# Side-chain swaps in a nanobody against an archaeal winged helix-turn-helix protein

The starting design was a nanobody (VHH) that could not be placed with confidence anywhere on its target, a winged helix-turn-helix domain-containing protein from Candidatus Altarchaeota. All structures and binding effects described here were computed, and only experiments could confirm them.

Target sequence, possibly a single domain of the protein: MDISSETGTTAGKVYSLLESQESREARLSEVKKQVGGRYVDYALGWLLRENKISIESRGKTSIVRLN

Starting nanobody: EVQLVESGGGLVQAGDSLRLSCTASGRTLSRGVRAWFRQAPGKEREFVSVIDLSSGETDYADSVRGRFSISADSAKNTVYLQMNSLKPEDTAVYYCAVPHFWLRGGRYNVGLVAHWGQGTQVTVSS

Here is the predicted structure of the unmutated complex.
Amino acid sequence: MDISSETGTTAGKVYSLLESQESREARLSEVKKQVGGRYVDYALGWLLRENKISIESRGKTSIVRLN
Amino acid sequence: EVQLVESGGGLVQAGDSLRLSCTASGRTLSRGVRAWFRQAPGKEREFVSVIDLSSGETDYADSVRGRFSISADSAKNTVYLQMNSLKPEDTAVYYCAVPHFWLRGGRYNVGLVAHWGQGTQVTVSS
């Protein structure tokens, strides 16, 4: 399995997790914990670049939100 | 949950046209994107075409642009792939797909697909 394909699958899981939340957001740490995998940071970066998510710092905590 | 049923595949001659259909059934889909992929013998599954059901926007792989056309009939929960000017290199199993989201630019890979159909064989003889 190549990195591009696994990154895409991981991005899909991130999107689905956020979409399942009533608020359409979650803590970055919770996203990483629930989605997992060695390419979760790649998937997050790609989703940011595609304008599908935003990441906001709130003190020591980061929040990931669907756009 | 979501079930995707492709139909319309078959054996045709080079230069012929063929129309594939994909009907979604079960729960009404919350995802508003549909796509076609194909897999030729010995090759990896590749993107063919995509449509955003809400806007009607479409995109195509370069190898089929100008020859294939994707469309939808929302009343029937069906999407179509009109394939014109078929070539032997179009021979493949064609899969209906539901991607997670619309991706501008059409650079879909298999990892972005949430649901797959079972596929329909298209064979183009010379």
């Amino acid at each position: 399995m190549d990195i591009s394909s696994e990154t895409g699958t991981t991005a899909g899981k991130v999107y689905s997790l956020l979409e399942s939340q009533e608020s359409r957001e979650a803590r970055l740490s919770e996203v990483k914990k629930q989605v997992g995998g060695r390419y979760v940071d790649y998937a997050l970066g790609w989703l940011l670049r595609e304008n599908k998510i935003s990441i906001e710092s709130r003190g020591k905590t980061s929040i990931v939100r669907l756009n | 949950e979501v079930q995707l049923v492709e139909s319309g595949g078959g054996l045709v001659q080079a230069g012929d046209s063929l129309r594939l259909s994909c009907t979604a059934s079960g729960r009404t889909l919350s995802r508003g994107v549909r796509a076609w992929f194909r897999q030729a013998p010995g090759k990896e599954r590749e993107f063919v075409s995509v449509i955003d059901l809400s806007s009607g926007e479409t995109d195509y792989a370069d190898s089929v642009r100008g020859r294939f056309s994707i469309s939808a009939d929302s009343a029937k929960n069906t999407v179509y792939l009109q394939m014109n000017s078929l070539k032997p290199e179009d021979t493949a199993v064609y899969y209906c797909a539901v991607p997670h989201f619309w991706l501008r630019g059409g650079r879909y890979n298999v990892g972005l697909v949430a649901h797959w159909g079972q596929g329909t064989q298209v064979t183009v003889s010379s």

Residues are numbered sequentially along each chain, not by an antibody scheme. A script chose the swaps, all in the nanobody. Each mutant was made from, and compared with, the best design up to that point, called the working design.

## 1. H100M, F101Y, L103I and G111S

The first mutant changed His100, Phe101, Leu103 and Gly111 in CDR3, the third binding loop, none of which had assignable contacts. The combination was expected to hurt binding and was dropped. Its placement was also uncertain, so the contacts offered no explanation.

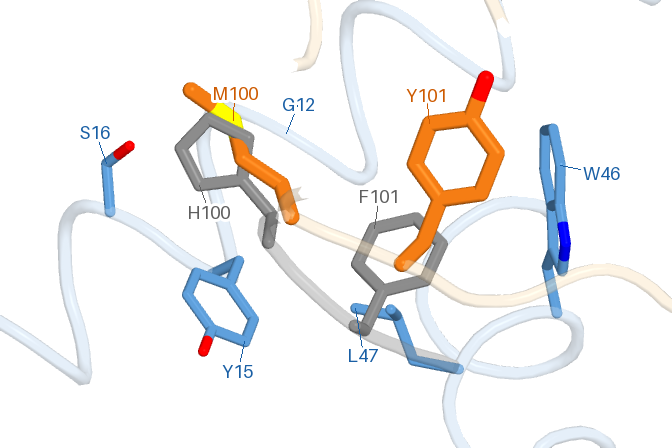
F101Y and H100M near target Tyr15 and Trp46, with the old binder laid onto the new pose, old side chains gray, new ones orange and target residues blue. Here and below, any dashes link polar atoms that lie close in one sampled model; the text follows the consensus of the predictions, so the two can differ.

## 2. F101L

Phe101, still without known partners, was replaced by leucine alone. This too was expected to hurt, and the starting design was retained. No reliable pose emerged, although the result suggested that a smaller aliphatic side chain could not stand in for the ring.

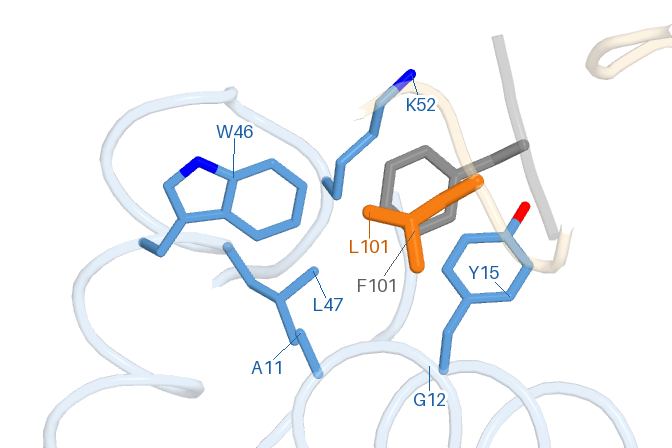
F101L with target Tyr15, Trp46, Leu47 and Lys52.

## 3. H100Y

Tyrosine replaced His100 in CDR3, whose contacts were likewise undefined. The swap was expected to help, and the mutant became the working design. The nanobody now had a defined pose, with Tyr100 lying against target Gly12 and Ser16. Glycine leaves a helix surface exposed, and the larger ring may have covered that flat patch better than histidine did.

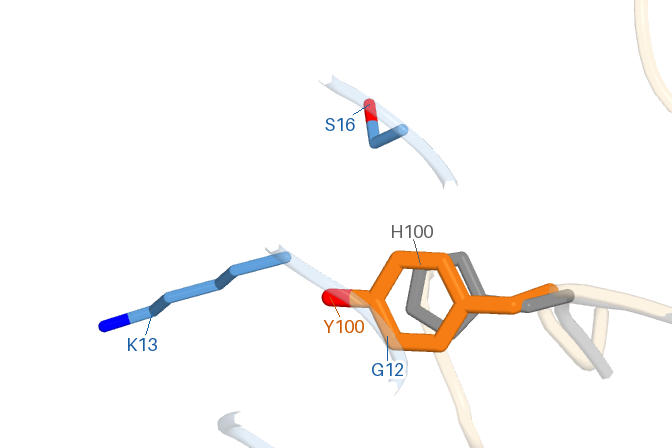
H100Y with target Gly12, Lys13 and Ser16.

## 4. R107F

Arg107 in CDR3, which made no persistent contact with the target, was changed to phenylalanine. The change was expected to hurt and was not kept. The pose became uncertain, and no lost arginine contact could account for this.

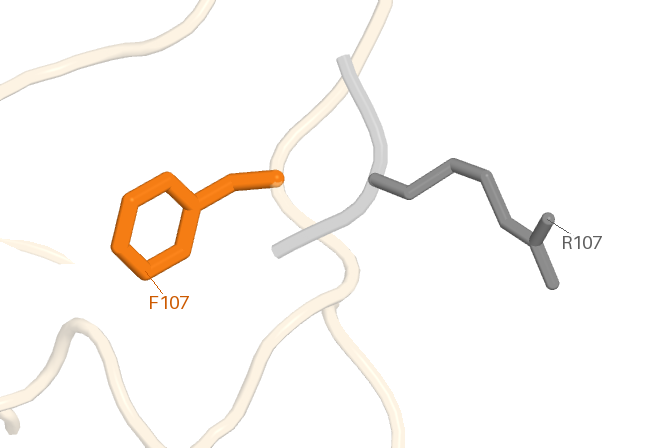
R107F, with no target residue close enough to be drawn.

## 5. N109T, V110P, G111E and L112A

This mutant rewrote a continuous stretch of CDR3. Asn109 had grazed target Ser4, Ser5 and Gly8, Val110 had grazed Ser5, and Gly111 had lain lightly against Gly8 and Thr9. Leu112 had rested on target Trp46.

Together the swaps were expected to hurt badly, and they were discarded. The mutant had no dependable pose. Shortening Leu112 or crowding the target helix with Glu111 could have contributed, but the effects were not separable.

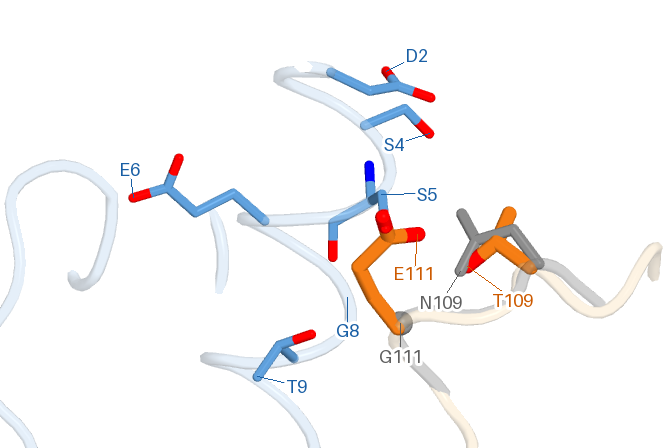
N109T and G111E near target Ser5, Gly8 and Thr9, with the mutant laid onto the earlier design's pose.

## 6. L112S

Here only Leu112, the partner of target Trp46, was changed. Serine was expected to hurt severely, so leucine stayed. The nanobody could no longer be placed reliably. A small polar side chain probably left the tryptophan's nonpolar surface uncovered, which would also fit the previous result with alanine.

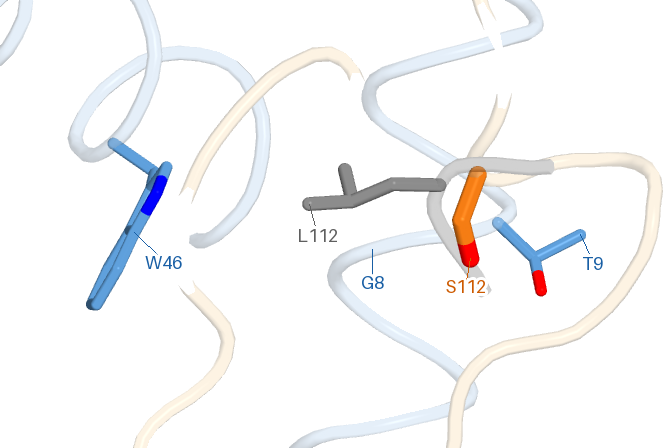
L112S with target Gly8, Thr9 and Trp46.

## 7. V110L

Val110, in marginal contact with target Ser5, was lengthened to leucine. Little change in binding was expected, and valine was retained. Leu110 also only brushed Ser5, suggesting that the position lay at the rim of the interface, where an extra carbon buried little.

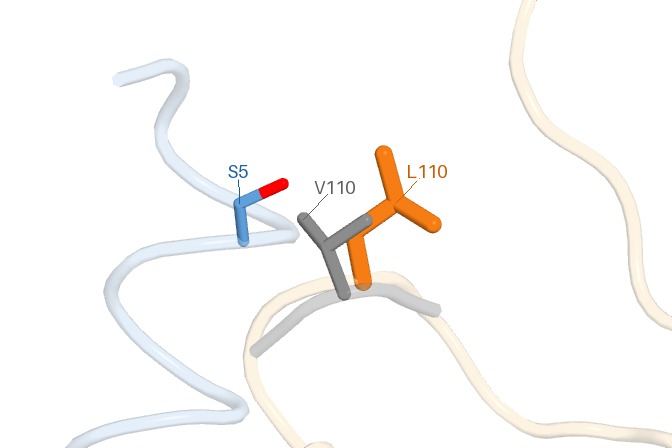
V110L beside target Ser5.

## 8. L112F

Phenylalanine replaced Leu112 next to target Trp46. It was expected to hurt, though less than serine, and was set aside. The pose again became uncertain. Nonpolar character alone was apparently insufficient, and leucine's branched shape may have fitted a space that the rigid ring could not.

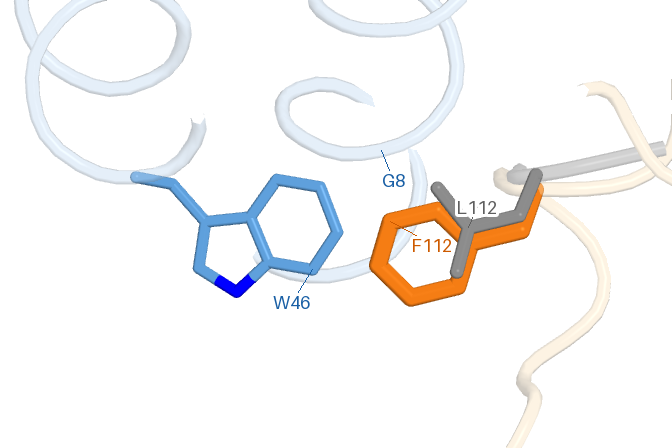
L112F with target Gly8 and Trp46.

## 9. R31T, F101E, L103I and G111W

In the working design, Arg31 in CDR1 formed a salt bridge with target Glu19. Phe101 sat against target Tyr15, Trp46, Leu47 and Lys52, Leu103 against Trp46 and Glu50, and Gly111 just reached Gly8 and Thr9.

Changing all four was expected to hurt greatly, and none of the swaps was kept. No credible pose remained. The mutant had removed a charge pair, put an acid into a largely hydrophobic site and added bulk beside a helix, any of which might have been costly.

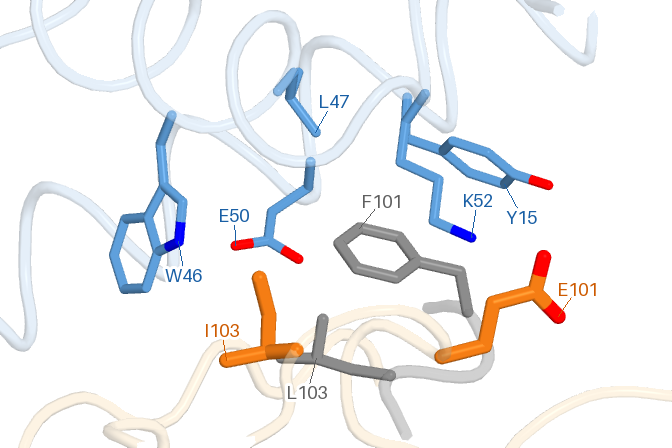
F101E and L103I with target Tyr15, Trp46, Leu47, Glu50 and Lys52.

## 10. V110T

Val110, which brushed target Ser5, was exchanged for threonine, similar in shape but polar. The swap was expected to be about neutral and was not adopted. Thr110 had no lasting target contact, consistent with the touch on Ser5 contributing little.

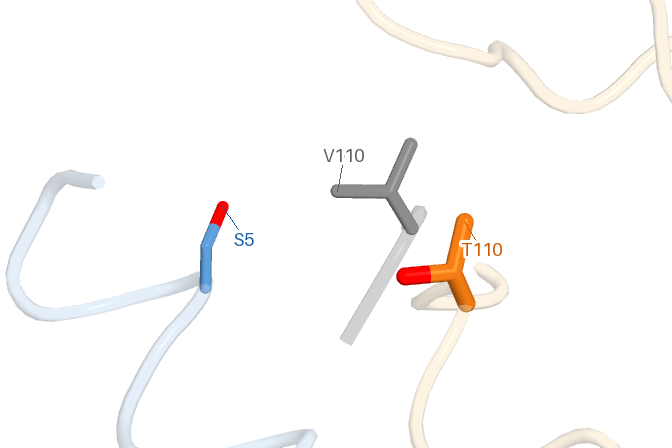
V110T near target Ser5.

## 11. W102Y, L103P, R104Q and R107F

Before these CDR3 swaps, Trp102 made a backbone hydrogen bond to target Lys52, and Leu103 lay against target Trp46 and Glu50. Neither Arg104 nor Arg107 held a steady contact. The set was expected to help, and all four swaps entered the working design.

Tyr102 lost the bond to Lys52 and only skimmed target Glu50, while Pro103 stayed against Trp46. Gln104 and the unchanged Gly105 gained backbone hydrogen bonds to Glu50, which Phe101 now also contacted. Phe107 settled against target Ser4, Gly8 and Trp46.

R107F alone had been unfavorable in mutant 4, so its effect appeared to depend on its neighbors. Proline may have reshaped the loop and brought the ring into reach, but no single swap could be credited.

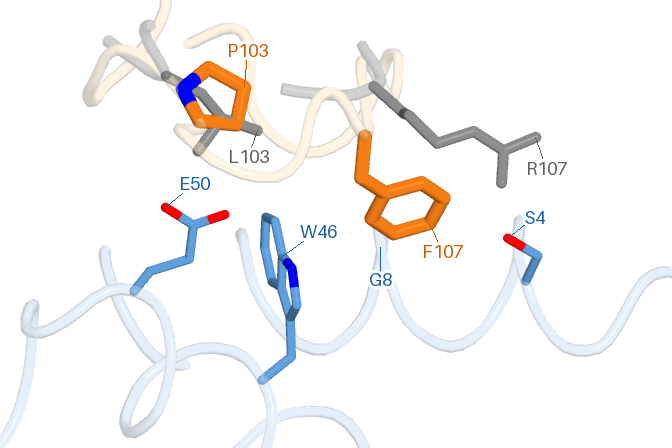
L103P and R107F with target Ser4, Gly8, Trp46 and Glu50.

## 12. E57S

Glu57 in CDR2, which had no regular partner on the target, became serine. No appreciable effect was expected, and glutamate remained. Ser57 also stayed out of steady contact, so the position probably lay outside the interface.

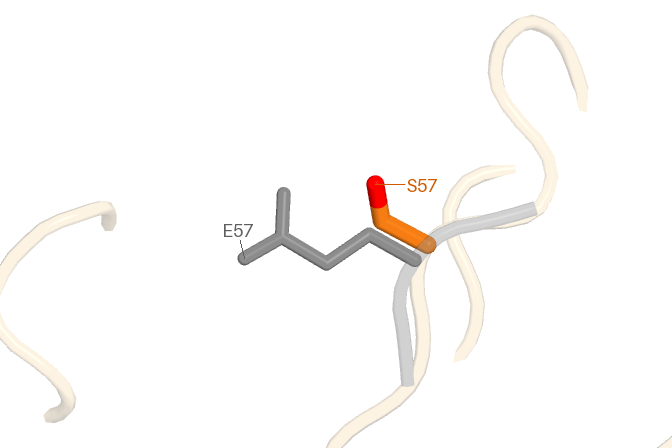
E57S, with no target residue near enough to be shown.

## 13. R31Y, F101L, P103D and F107L

All four original residues engaged the target. Arg31 paired with target Glu19, and Phe101 contacted Tyr15, Trp46, Leu47, Glu50 and Lys52. Pro103 lay on target Trp46, and Phe107 on Ser4, Gly8 and Trp46.

The combination was expected to hurt substantially and was abandoned. Its pose could not be established. F101L had already been unfavorable alone, but losing the salt bridge, removing the Phe107 ring or placing an aspartate near target Glu50 may have added to the cost.

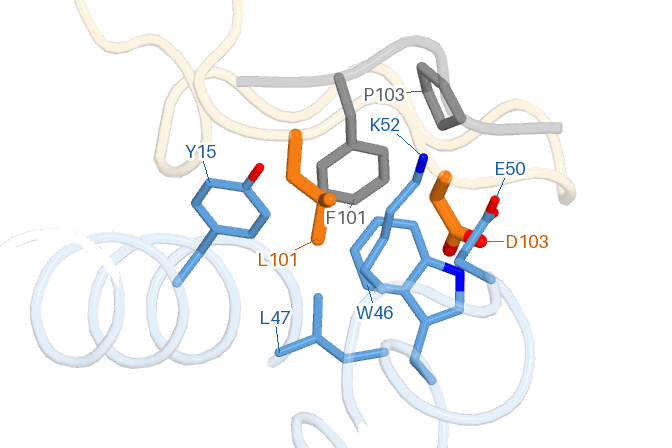
F101L and P103D near target Trp46, Leu47 and Glu50, with the mutant laid onto the earlier design's pose.

## 14. G105S

Gly105 in CDR3, hydrogen-bonded through its backbone to target Glu50, was changed to serine. The swap was expected to hurt, and glycine was kept. Ser105 still formed a hydrogen bond with Glu50, but both Phe101 and Pro103 lost their packing against target Trp46. Glycine allows backbone angles that other residues disfavor, so serine may have shifted the loop off the tryptophan.

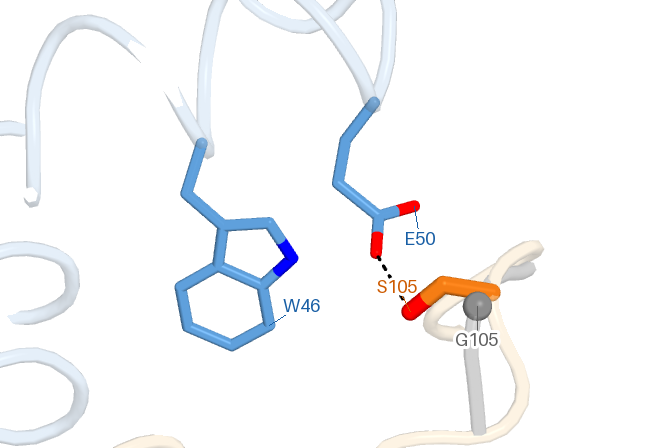
G105S with target Trp46 and Glu50.

## 15. N109P

Proline replaced Asn109 in CDR3, which by this stage hydrogen-bonded to the backbone of target Ser5 and Thr9 and rested on Gly8. This swap was expected to help greatly and was carried into the working design.

Pro109 gave up the hydrogen bonds, stayed against target Gly8 and gained contact with Trp46. Its nonpolar ring probably fitted between those residues while stiffening the loop. The lost bonds may have been worth little, since polar groups must shed water to form them.

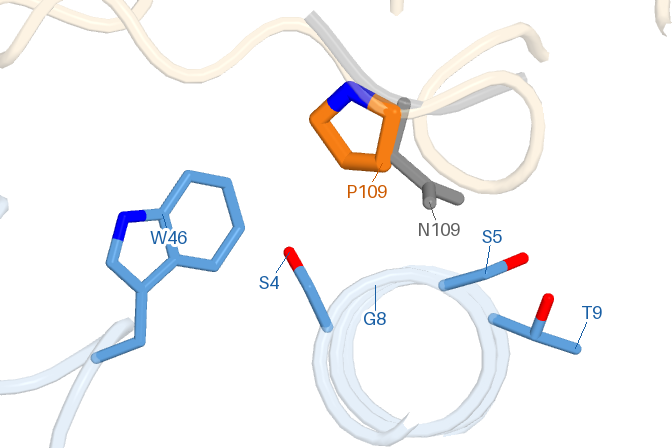
N109P with target Ser5, Gly8, Thr9 and Trp46.

## 16. F101R

Arginine was substituted for Phe101, which lay among target Tyr15, Trp46, Leu47, Glu50 and Lys52. The swap was expected to hurt heavily and was rejected. The mutant had no trustworthy pose. Although target Glu50 offered a possible charge partner, the site seemed to need a flat nonpolar ring, in keeping with the earlier leucine and glutamate mutants.

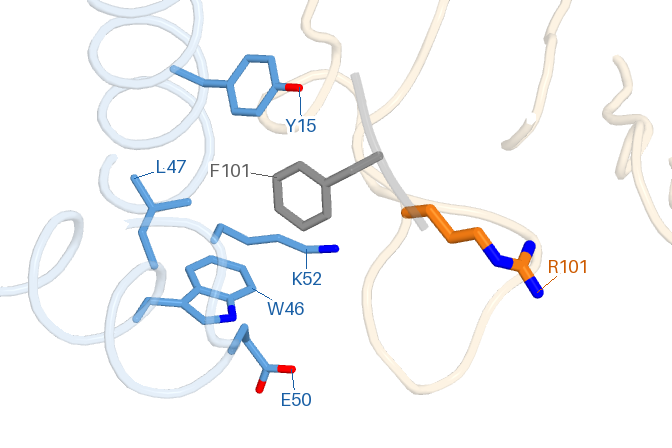
F101R with target Tyr15, Trp46, Leu47, Glu50 and Lys52.

## 17. Y100W, F101Y, Y102H and P103L

In this stretch of CDR3, Tyr100 covered target Gly12, Tyr15 and Ser16, and Phe101 occupied its site beside target Trp46 and Leu47. Tyr102 lightly touched target Glu50, and Pro103 now only grazed Trp46 and Glu50.

A large loss was predicted, as the swaps were expected to hurt badly, and the working design stood. The pose was no longer well defined. A bulkier ring at 100, a buried hydroxyl at 101 or a looser backbone at 103 were all plausible causes that this mutant could not distinguish.

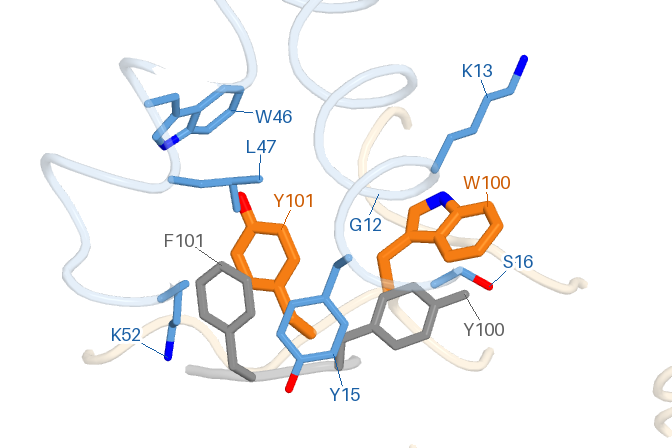
F101Y and Y100W with target Gly12, Tyr15, Ser16, Trp46 and Leu47.

## The final design

Mutant 15 was the best design overall, carrying H100Y, W102Y, L103P, R104Q, R107F and N109P. It was predicted to bind far better than the starting nanobody, with a confidently modelled interface.

Final nanobody: EVQLVESGGGLVQAGDSLRLSCTASGRTLSRGVRAWFRQAPGKEREFVSVIDLSSGETDYADSVRGRFSISADSAKNTVYLQMNSLKPEDTAVYYCAVPYFYPQGGFYPVGLVAHWGQGTQVTVSS

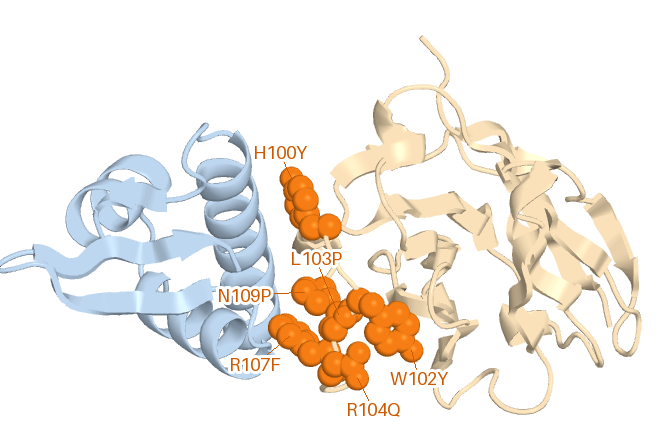
The final complex, with the target pale blue, the binder pale orange and side chains that differ from the start as orange spheres.

## What the predictions favored on this target

The modelled site was mainly helical, and CDR3 supplied most of the contacts. Target Trp46 was its center, surrounded by nanobody Phe101, Phe107, Pro109 and Leu112. The predictions favored phenylalanine at 101 and leucine at 112, where every replacement tried fared worse, alone or in combination. They also favored rings over the target's exposed glycines: Tyr100 over Gly12, and Pro109 and Phe107 over Gly8. Phe107 appeared only in an improved design when accompanied by the swaps at 102 to 104.

Polar contacts completed the interface. Nanobody Gln104 and Gly105 made backbone hydrogen bonds to target Glu50, with glycine preferred over serine at 105. Arg31 paired with target Glu19, although its contribution was never tested alone. Nanobody positions 57 and 110 tolerated the single swaps tried without gaining from them.

The predictions argued against charge or a smaller side chain at 101, a small polar or bulky aromatic residue at 112, and preserving hydrogen bonds at the expense of packing. Above all, they favored well-fitted nonpolar side chains around target Trp46, held there by a loop of suitable shape.